# Minibinder variants against a Neisseria DUF4376 domain-containing protein

The target was a DUF4376 domain-containing protein from Neisseria.

Target sequence: MEENQALPDRPPTPYHIWDGGQWLLPEAVRETARYWAAAEKWEEIKQKRHANRHGGVFVDSIGKWFHSTEEARQKYTFMRTLTQLPPNLVWSTMDGEIVKFTRELLDELSLKMLTDEQKDFANARQHKKLLGQSPEPWNYDYSGGWMKIYQEES

Starting binder sequence: MKTPEERLEMFLKSEIFHFKVFFDRLDQAANTSDPKEKESLLQQAEQVFESIKEIATRFFKRAKSGEDDDDD

The two are predicted to dock like this:
């Protein structure tokens, strides 16, 4: 060994072994490493889906984002049980604007929440399928295909 | 999908394999007179030991949860 190389920050999986110059995945543990890496990636995919469920919902008719936290969802659910909404009900959008909150808006918001969730659920299932086919699941990139969430400017 | 019995077997085989690597690196470090080689082998042994711990931690966490929740 001509050179002494510093240990990298992290191995691709805990089954990789540093040989003094690179991370190697021994054949004896390759199947085990693939299985556990796929399981770990699947947990990350599920967390992304969960986070997106709470990341806001965009209402096209007025071009505004509404909160989709559990608290917000409980309020929308309660309002759907009312025969009539209060005539001057107002609501804050995620960017801080105040809008009139009509039955029509509540219905559109509710449908968009459902369809966004269904699309992200389908996307997670597609990622799971592709992850299961990956020869190196620790490198699987699940960033694509998700519905947008509300993002504040940097 | 792996059964609990298959996951246990995978865990046992991989941990035993990593312990063998750990002891091999320690043995090589004890038998070399080259200080740079000795330092490298000890670093490799340390890394393997950290991996042994991480693998065990993951296994016992999953065993305690008792469930593979797949909401397809």
């Amino acid at each position: 060994m001509e050179e002494n190389q510093a240990l990298p920050d992290r191995p691709p999986t805990p089954y990789h072994i540093w040989d003094g110059g690179q991370w190697l995945l021994p054949e004896a543990v390759r199947e085990t490493a693939r299985y556990w890496a796929a399981a770990e990636k699947w947990e990350e995919i599920k967390q992304k889906r969960h986070a997106n469920r709470h990341g806001g919902v965009f209402v096209d008719s007025i071009g505004k984002w509404f909160h989709s936290t559990e608290e917000a969802r409980q309020k929308y659910t309660f309002m759907r049980t009312l025969t009539q909404l209060p005539p001057n009900l107002v609501w804050s959008t995620m960017d801080g604007e105040i809008v009139k909150f009509t039955r029509e808006l509540l219905d559109e918001l509710s449908l968009k929440m459902l369809t966004d969730e269904q699309k992200d659920f389908a996307n997670a299932r597609q990622h799971k399928k592709l992850l299961g086919q990956s020869p190196e699941p620790w490198n699987y990139d699940y960033s694509g295909g998700w519905m947008k969430i509300y993002q504040e400017e940097s | 999908m792996k059964t609990p019995e298959e996951r246990l077997e995978m865990f046992l085989k991989s941990e035993i394999f990593h312990f063998k690597v750990f002891f091999d690196r320690l043995d090589q470090a004890a038998n070399t007179s080259d200080p740079k080689e000795k330092e490298s082998l000890l670093q490799q042994a340390e890394q393997v030991f950290e991996s042994i711990k991480e693998i065990a931690t993951r296994f016992f966490k999953r065993a305690k949860s008792g469930e593979d929740d797949d909401d397809d």

All structures and effects described here came from computation, not from experiment.

## 1. R7Q and S51T

Binder R7, in helix 1, lay against target Y35, while S51, in helix 2, touched target P14 and hydrogen-bonded to its backbone. Modeling suggested that, upon R7Q and S51T, the binder lost much of its affinity. No reliable binding mode emerged, so neither edit could be singled out, and the starting design was kept.

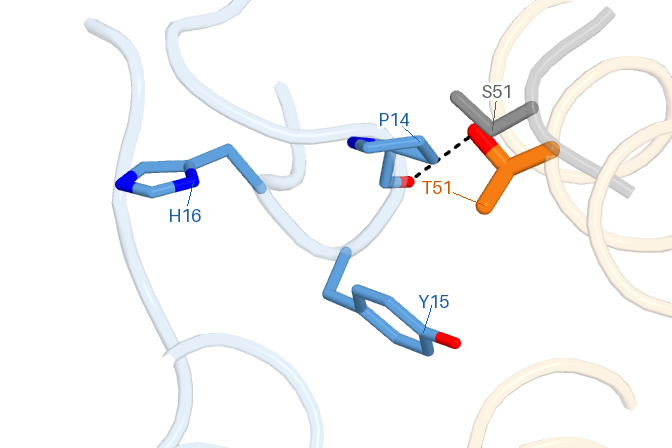
S51T near target P14, Y15 and H16, with the old side chain gray, the new one orange and target residues blue. Throughout, dashed lines are the polar contacts of just the one model drawn; the text counts only contacts that most of the models share.

## 2. F17R and I55L

Binder F17 rested on target P26, A28 and V29, and binder I55 on P14 and Y15. Predicted affinity after F17R and I55L was greatly reduced, and both were dropped. The complex could not be modeled with confidence. A charged arginine may have suited the nonpolar patch poorly, though leucine's different shape could also have mattered.

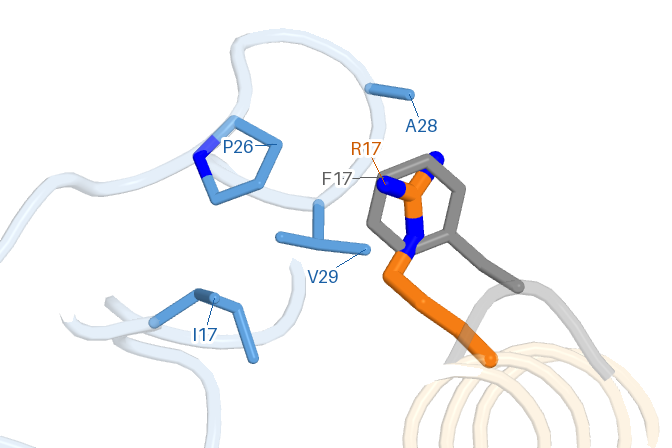
F17R near target I17, P26, A28 and V29.

## 3. V21I and I55T

Binder V21 touched target I17, and binder I55 covered P14 and Y15. After V21I and I55T, the binder was predicted to hold on about as tightly as the starting design, which stayed in place. Both new residues kept the same partners, perhaps because each preserved a β-branched shape.

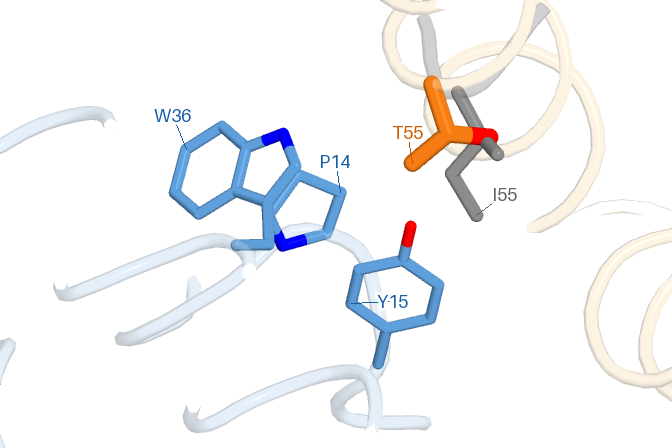
I55T near target P14, Y15 and W36.

## 4. M10I and S40D

Binder M10 packed against target T32 and Y35, whereas binder S40 only grazed G20. With M10I and S40D, the modeled complex weakened, and the variant was set aside. Its placement was too uncertain to assign contacts. Replacing flexible methionine with branched isoleucine was one possible cause, and adding a negative charge near target D19 was another.

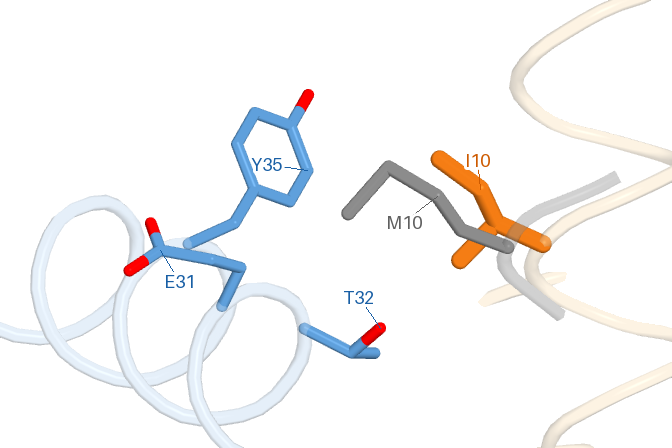
M10I near target E31, T32 and Y35.

## 5. F17L and H18F

In helix 1, binder F17 contacted target P26, A28 and V29, and its neighbor H18 contacted Y15, I17 and V29. Following F17L and H18F, the complex was predicted to be more stable, making this variant the best design so far. Binder L17 reached only P26, while F18 kept all three of the histidine's partners. Elsewhere, binder R7 gained target W36, and binder Q47 hydrogen-bonded to the W18 backbone. Phenylalanine plausibly matched the hydrophobic surface better than polar histidine, although the two edits were not separated.

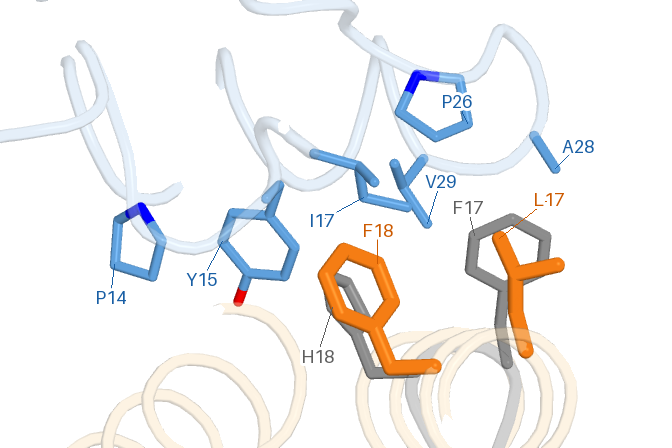
H18F and F17L near target P14, Y15, I17, P26, A28 and V29.

## 6. R7M and S51Q

Binder R7 now lay across target Y35 and W36, and S51 still bonded to the P14 backbone. Modeling suggested that, upon R7M and S51Q, the binder retained its affinity, so the best design so far stood. Binder M7 touched both rings, implying that a flexible chain could serve there without a charge. Binder Q51 added a hydrogen bond to the target H16 backbone, but binder Q47 lost its own bond there, a possible even trade.

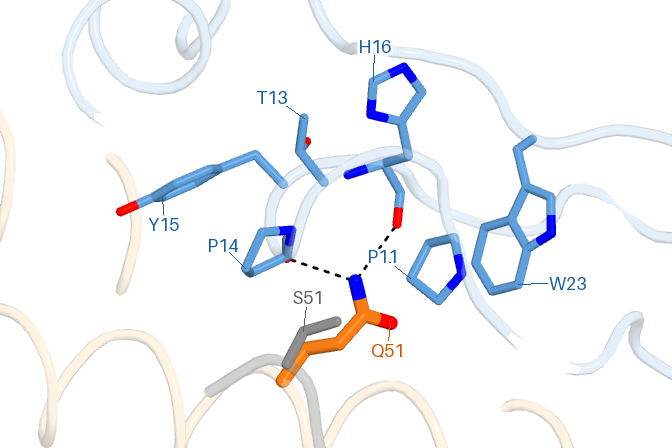
S51Q near target P11, T13, P14, Y15, H16 and W23.

## 7. V48N and R62L

In helix 2, binder V48 brushed target I17, and R62 leaned on W36. Computed affinity after V48N and R62L was essentially unchanged, and neither was adopted. Binder N48 remained marginal and L62 had no lasting contact, suggesting that the arginine's packing on W36 was dispensable here.

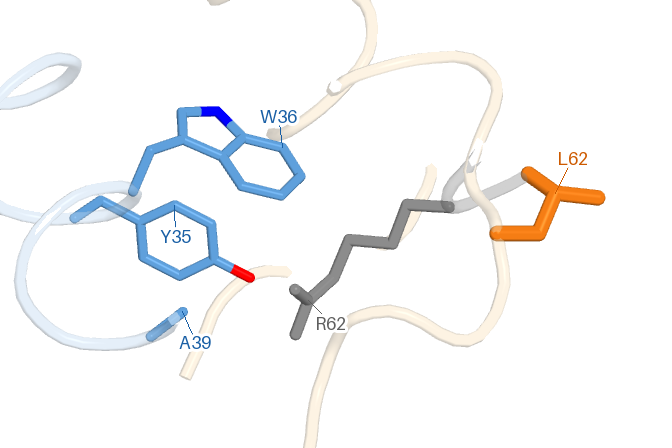
R62L near target Y35, W36 and A39.

## 8. R7Y and Q44L

Binder R7 spanned target Y35 and W36, and binder Q44 met the loop residues W18 and D19. After R7Y and Q44L, the binder was predicted to hold on more loosely than the best design so far, and both were discarded. Binder Y7 hydrogen-bonded to Y35 but missed W36, while L44 kept W18 but missed D19. The narrower coverage at either site may have outweighed the new bond.

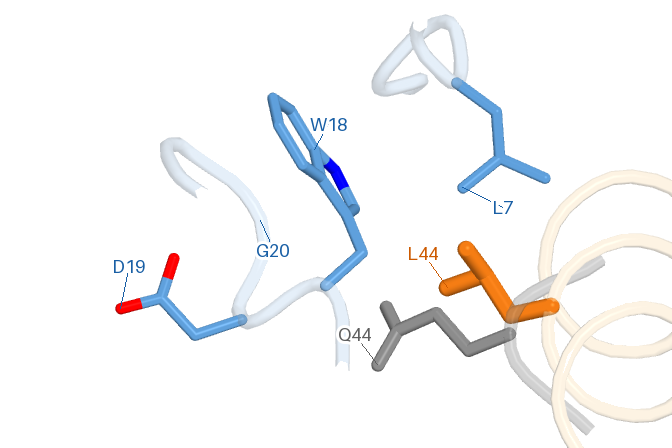
Q44L near target L7, W18, D19 and G20.

## 9. M10Y and Q44L

Binder M10 sat on target T32 and Y35, and Q44 on W18 and D19. With M10Y and Q44L, the modeled complex weakened sharply, and the variant was rejected. Binder Y10 hydrogen-bonded to target E31 and kept T32 but left Y35, and L44 again touched only W18. Since the previous variant shared Q44L, the steeper decline suggested that tyrosine was more disruptive at position 10 than at 7.

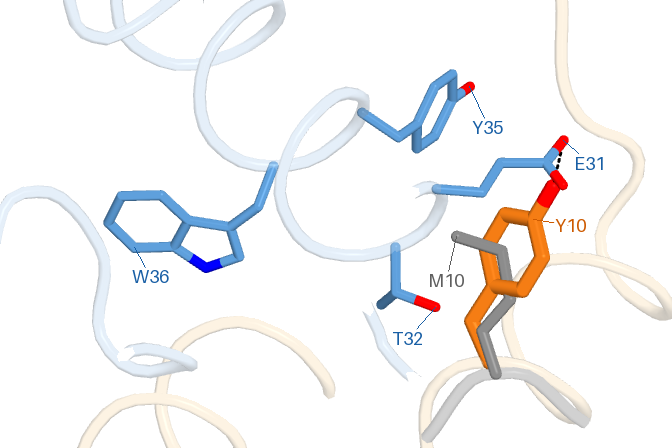
M10Y near target E31, T32, Y35 and W36.

## 10. Q43H and Q44M

Binder Q43 scarcely reached target L7, while Q44 packed against W18 and D19. Following Q43H and Q44M, the complex was predicted to be about equally stable, leaving the best design so far unchanged. Binder H43 made no persistent contact, but M44 kept both of the glutamine's partners. An unbranched chain of sufficient length may have mattered more there than polarity.

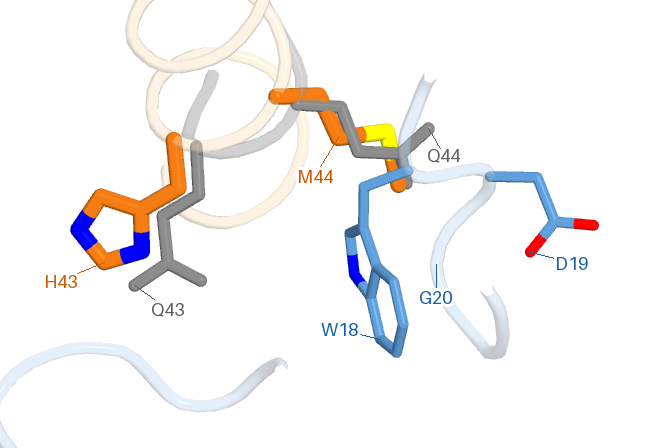
Q44M and Q43H near target W18, D19 and G20.

## 11. M10H and Q44V

The starting contacts were again binder M10 with target T32 and Y35, and binder Q44 with W18 and D19. Modeling suggested that, upon M10H and Q44V, the binder lost affinity, and neither was retained. Binder H10 exchanged its packing for a hydrogen bond to T32, and V44 fell short of D19. The salt bridge from binder R58 to target E40 also disappeared. Once more, a new polar bond apparently failed to repay lost contacts.

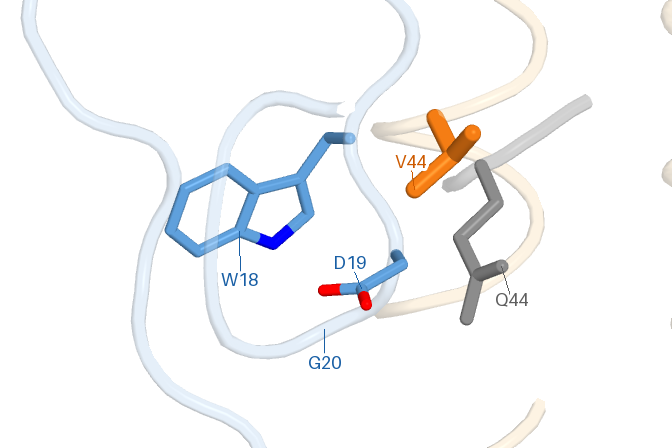
Q44V near target W18, D19 and G20.

## 12. F18R and R58Y

Binder F18 covered target Y15, I17 and V29, while binder R58 touched P14 and formed a salt bridge with E40. Predicted affinity after F18R and R58Y was reduced, so both were abandoned. Binder R18 kept Y15 and bonded to the P14 backbone but gave up I17 and V29. Binder Y58 lay against W36 and E40 without a charge to pair. Losing either the hydrophobic cover or the ion pair could have explained the decline.

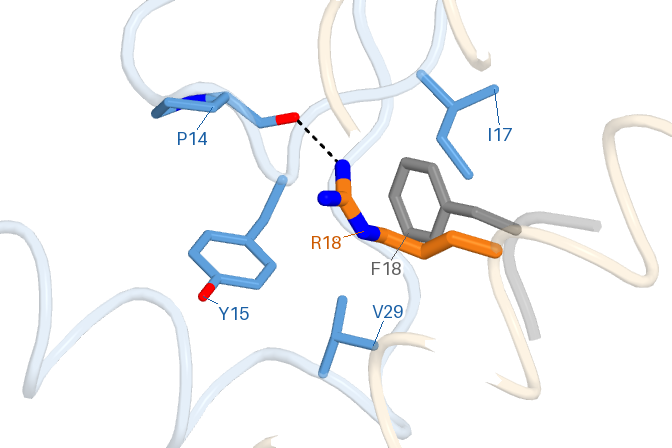
F18R near target P14, Y15, I17 and V29.

## 13. K2N and R25I

Binder K2, in the N-terminal loop, rested on target Y35, and R25, in helix 1, lightly touched I17. After K2N and R25I, the binder was predicted to hold on more loosely than the best design so far, which was kept. Binder N2 still met Y35, I25 made no stable contact, and binder R7 and R62 left target W36. These shifts gave no clear explanation, though removing two positive charges near acidic parts of the target may have contributed.

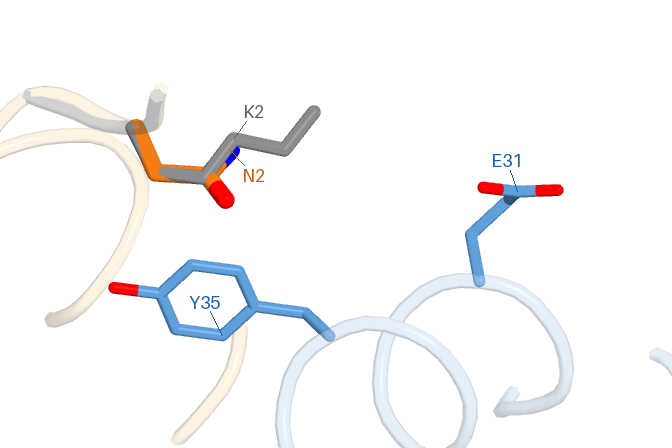
K2N near target E31 and Y35.

## 14. K2Y and R25P

Binder K2, on target Y35, and R25, at the edge of I17, were replaced again. With K2Y and R25P, the modeled complex weakened, and the edits went no further. Binder Y2 kept Y35 and added packing and a hydrogen bond with target E31. However, binder P25 had no regular partner, and Q44 lost target W18 and D19. Proline may have distorted helix 1, and the same two charges were missing as before.

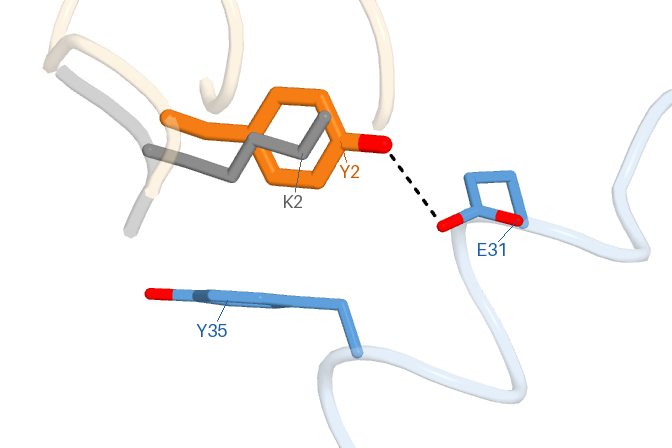
K2Y near target E31 and Y35.

## 15. D71Y and D72E

In the acidic tail, binder D71 only skimmed target K128, and D72 skimmed R49 and R125. Following D71Y and D72E, the predicted complex was about as stable as before, and neither was carried forward. Binder Y71 settled against target F121 and R125, while E72 found no consistent partner. The tail was perhaps too mobile for added packing to count.

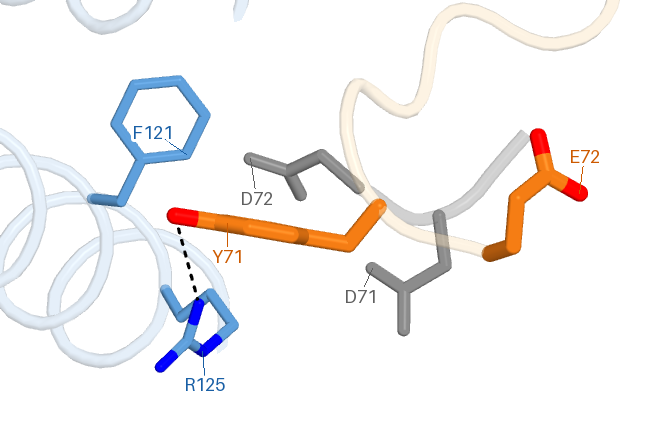
D71Y and D72E near target F121 and R125, with the old binder laid onto the new pose.

## 16. R7K and Q47S

Binder R7 contacted target Y35 and W36, while binder Q47 packed on L7 and W23 and hydrogen-bonded to the backbone of H16 and W18. Modeling suggested that, upon R7K and Q47S, the binder gained affinity, and this became the best design so far. Binder K7 kept both rings, whereas S47 hardly touched the target. Meanwhile, binder M10 gained target W36, Q43 gained L7, and Q44 bonded to the D19 backbone. Smaller side chains may have let their neighbors settle closer, but neither edit was tested alone.

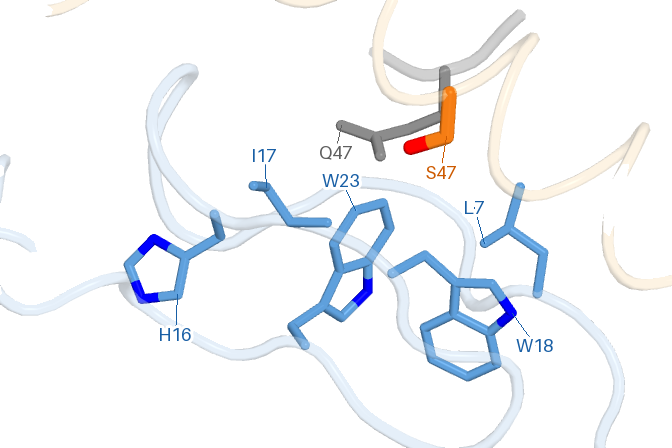
Q47S near target L7, H16, I17, W18 and W23.

## 17. R58K and D70S

Binder R58 touched target P14 and paired with E40, and D70, in the tail, grazed target K46. Predicted affinity after R58K and D70S was improved, and both were kept. Binder K58 preserved the salt bridge but left P14, S70 only brushed target W42 and K46, and binder Q44 lost its bond to the D19 backbone. The contacts did not explain the gain.

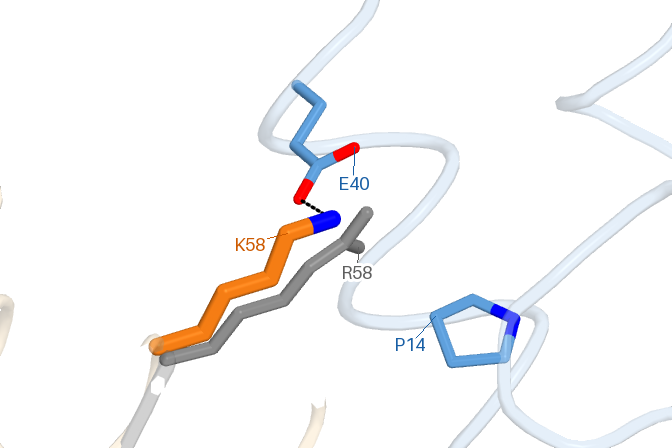
R58K near target P14 and E40.

## The resulting design

The best design overall carried R7K, F17L, H18F, Q47S, R58K and D70S. It was predicted to bind far better than the starting design, through a confidently modeled interface.

Final binder sequence: MKTPEEKLEMFLKSEILFFKVFFDRLDQAANTSDPKEKESLLQQAESVFESIKEIATKFFKRAKSGEDDSDD

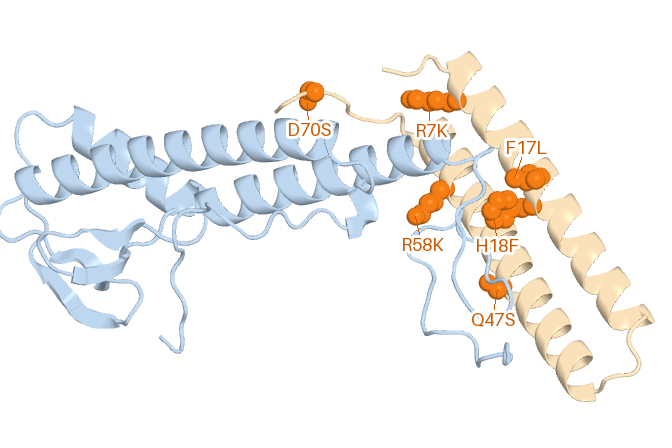
The whole final complex, with the target pale blue, the binder pale orange and side chains that differ from the start as orange spheres.

## What the target wanted from a binder

Because edits came in pairs, individual preferences remained inferences. On binder helix 1, the predictions favored flexible chains, K7 and M10, against target T32, Y35 and W36, and hydrophobic F18 and V21 over the patch formed by target Y15, I17 and V29. Leucine sufficed at binder position 17.

On helix 2, they favored a long, unbranched residue at 44 beside target W18 and D19, a small one at 47, a hydrogen-bond donor at 51 for the P14 backbone, a β-branched residue at 55 on P14 and Y15, and a positive charge at 58 facing E40. The acidic tail reached target K46, R49 and K128 but tolerated change.

The predictions argued against arginine at binder positions 17 or 18, rings or branching at 10, leucine or valine at 44, and replacing K2 and R25 together. New hydrogen bonds repeatedly failed to compensate when existing packing was lost.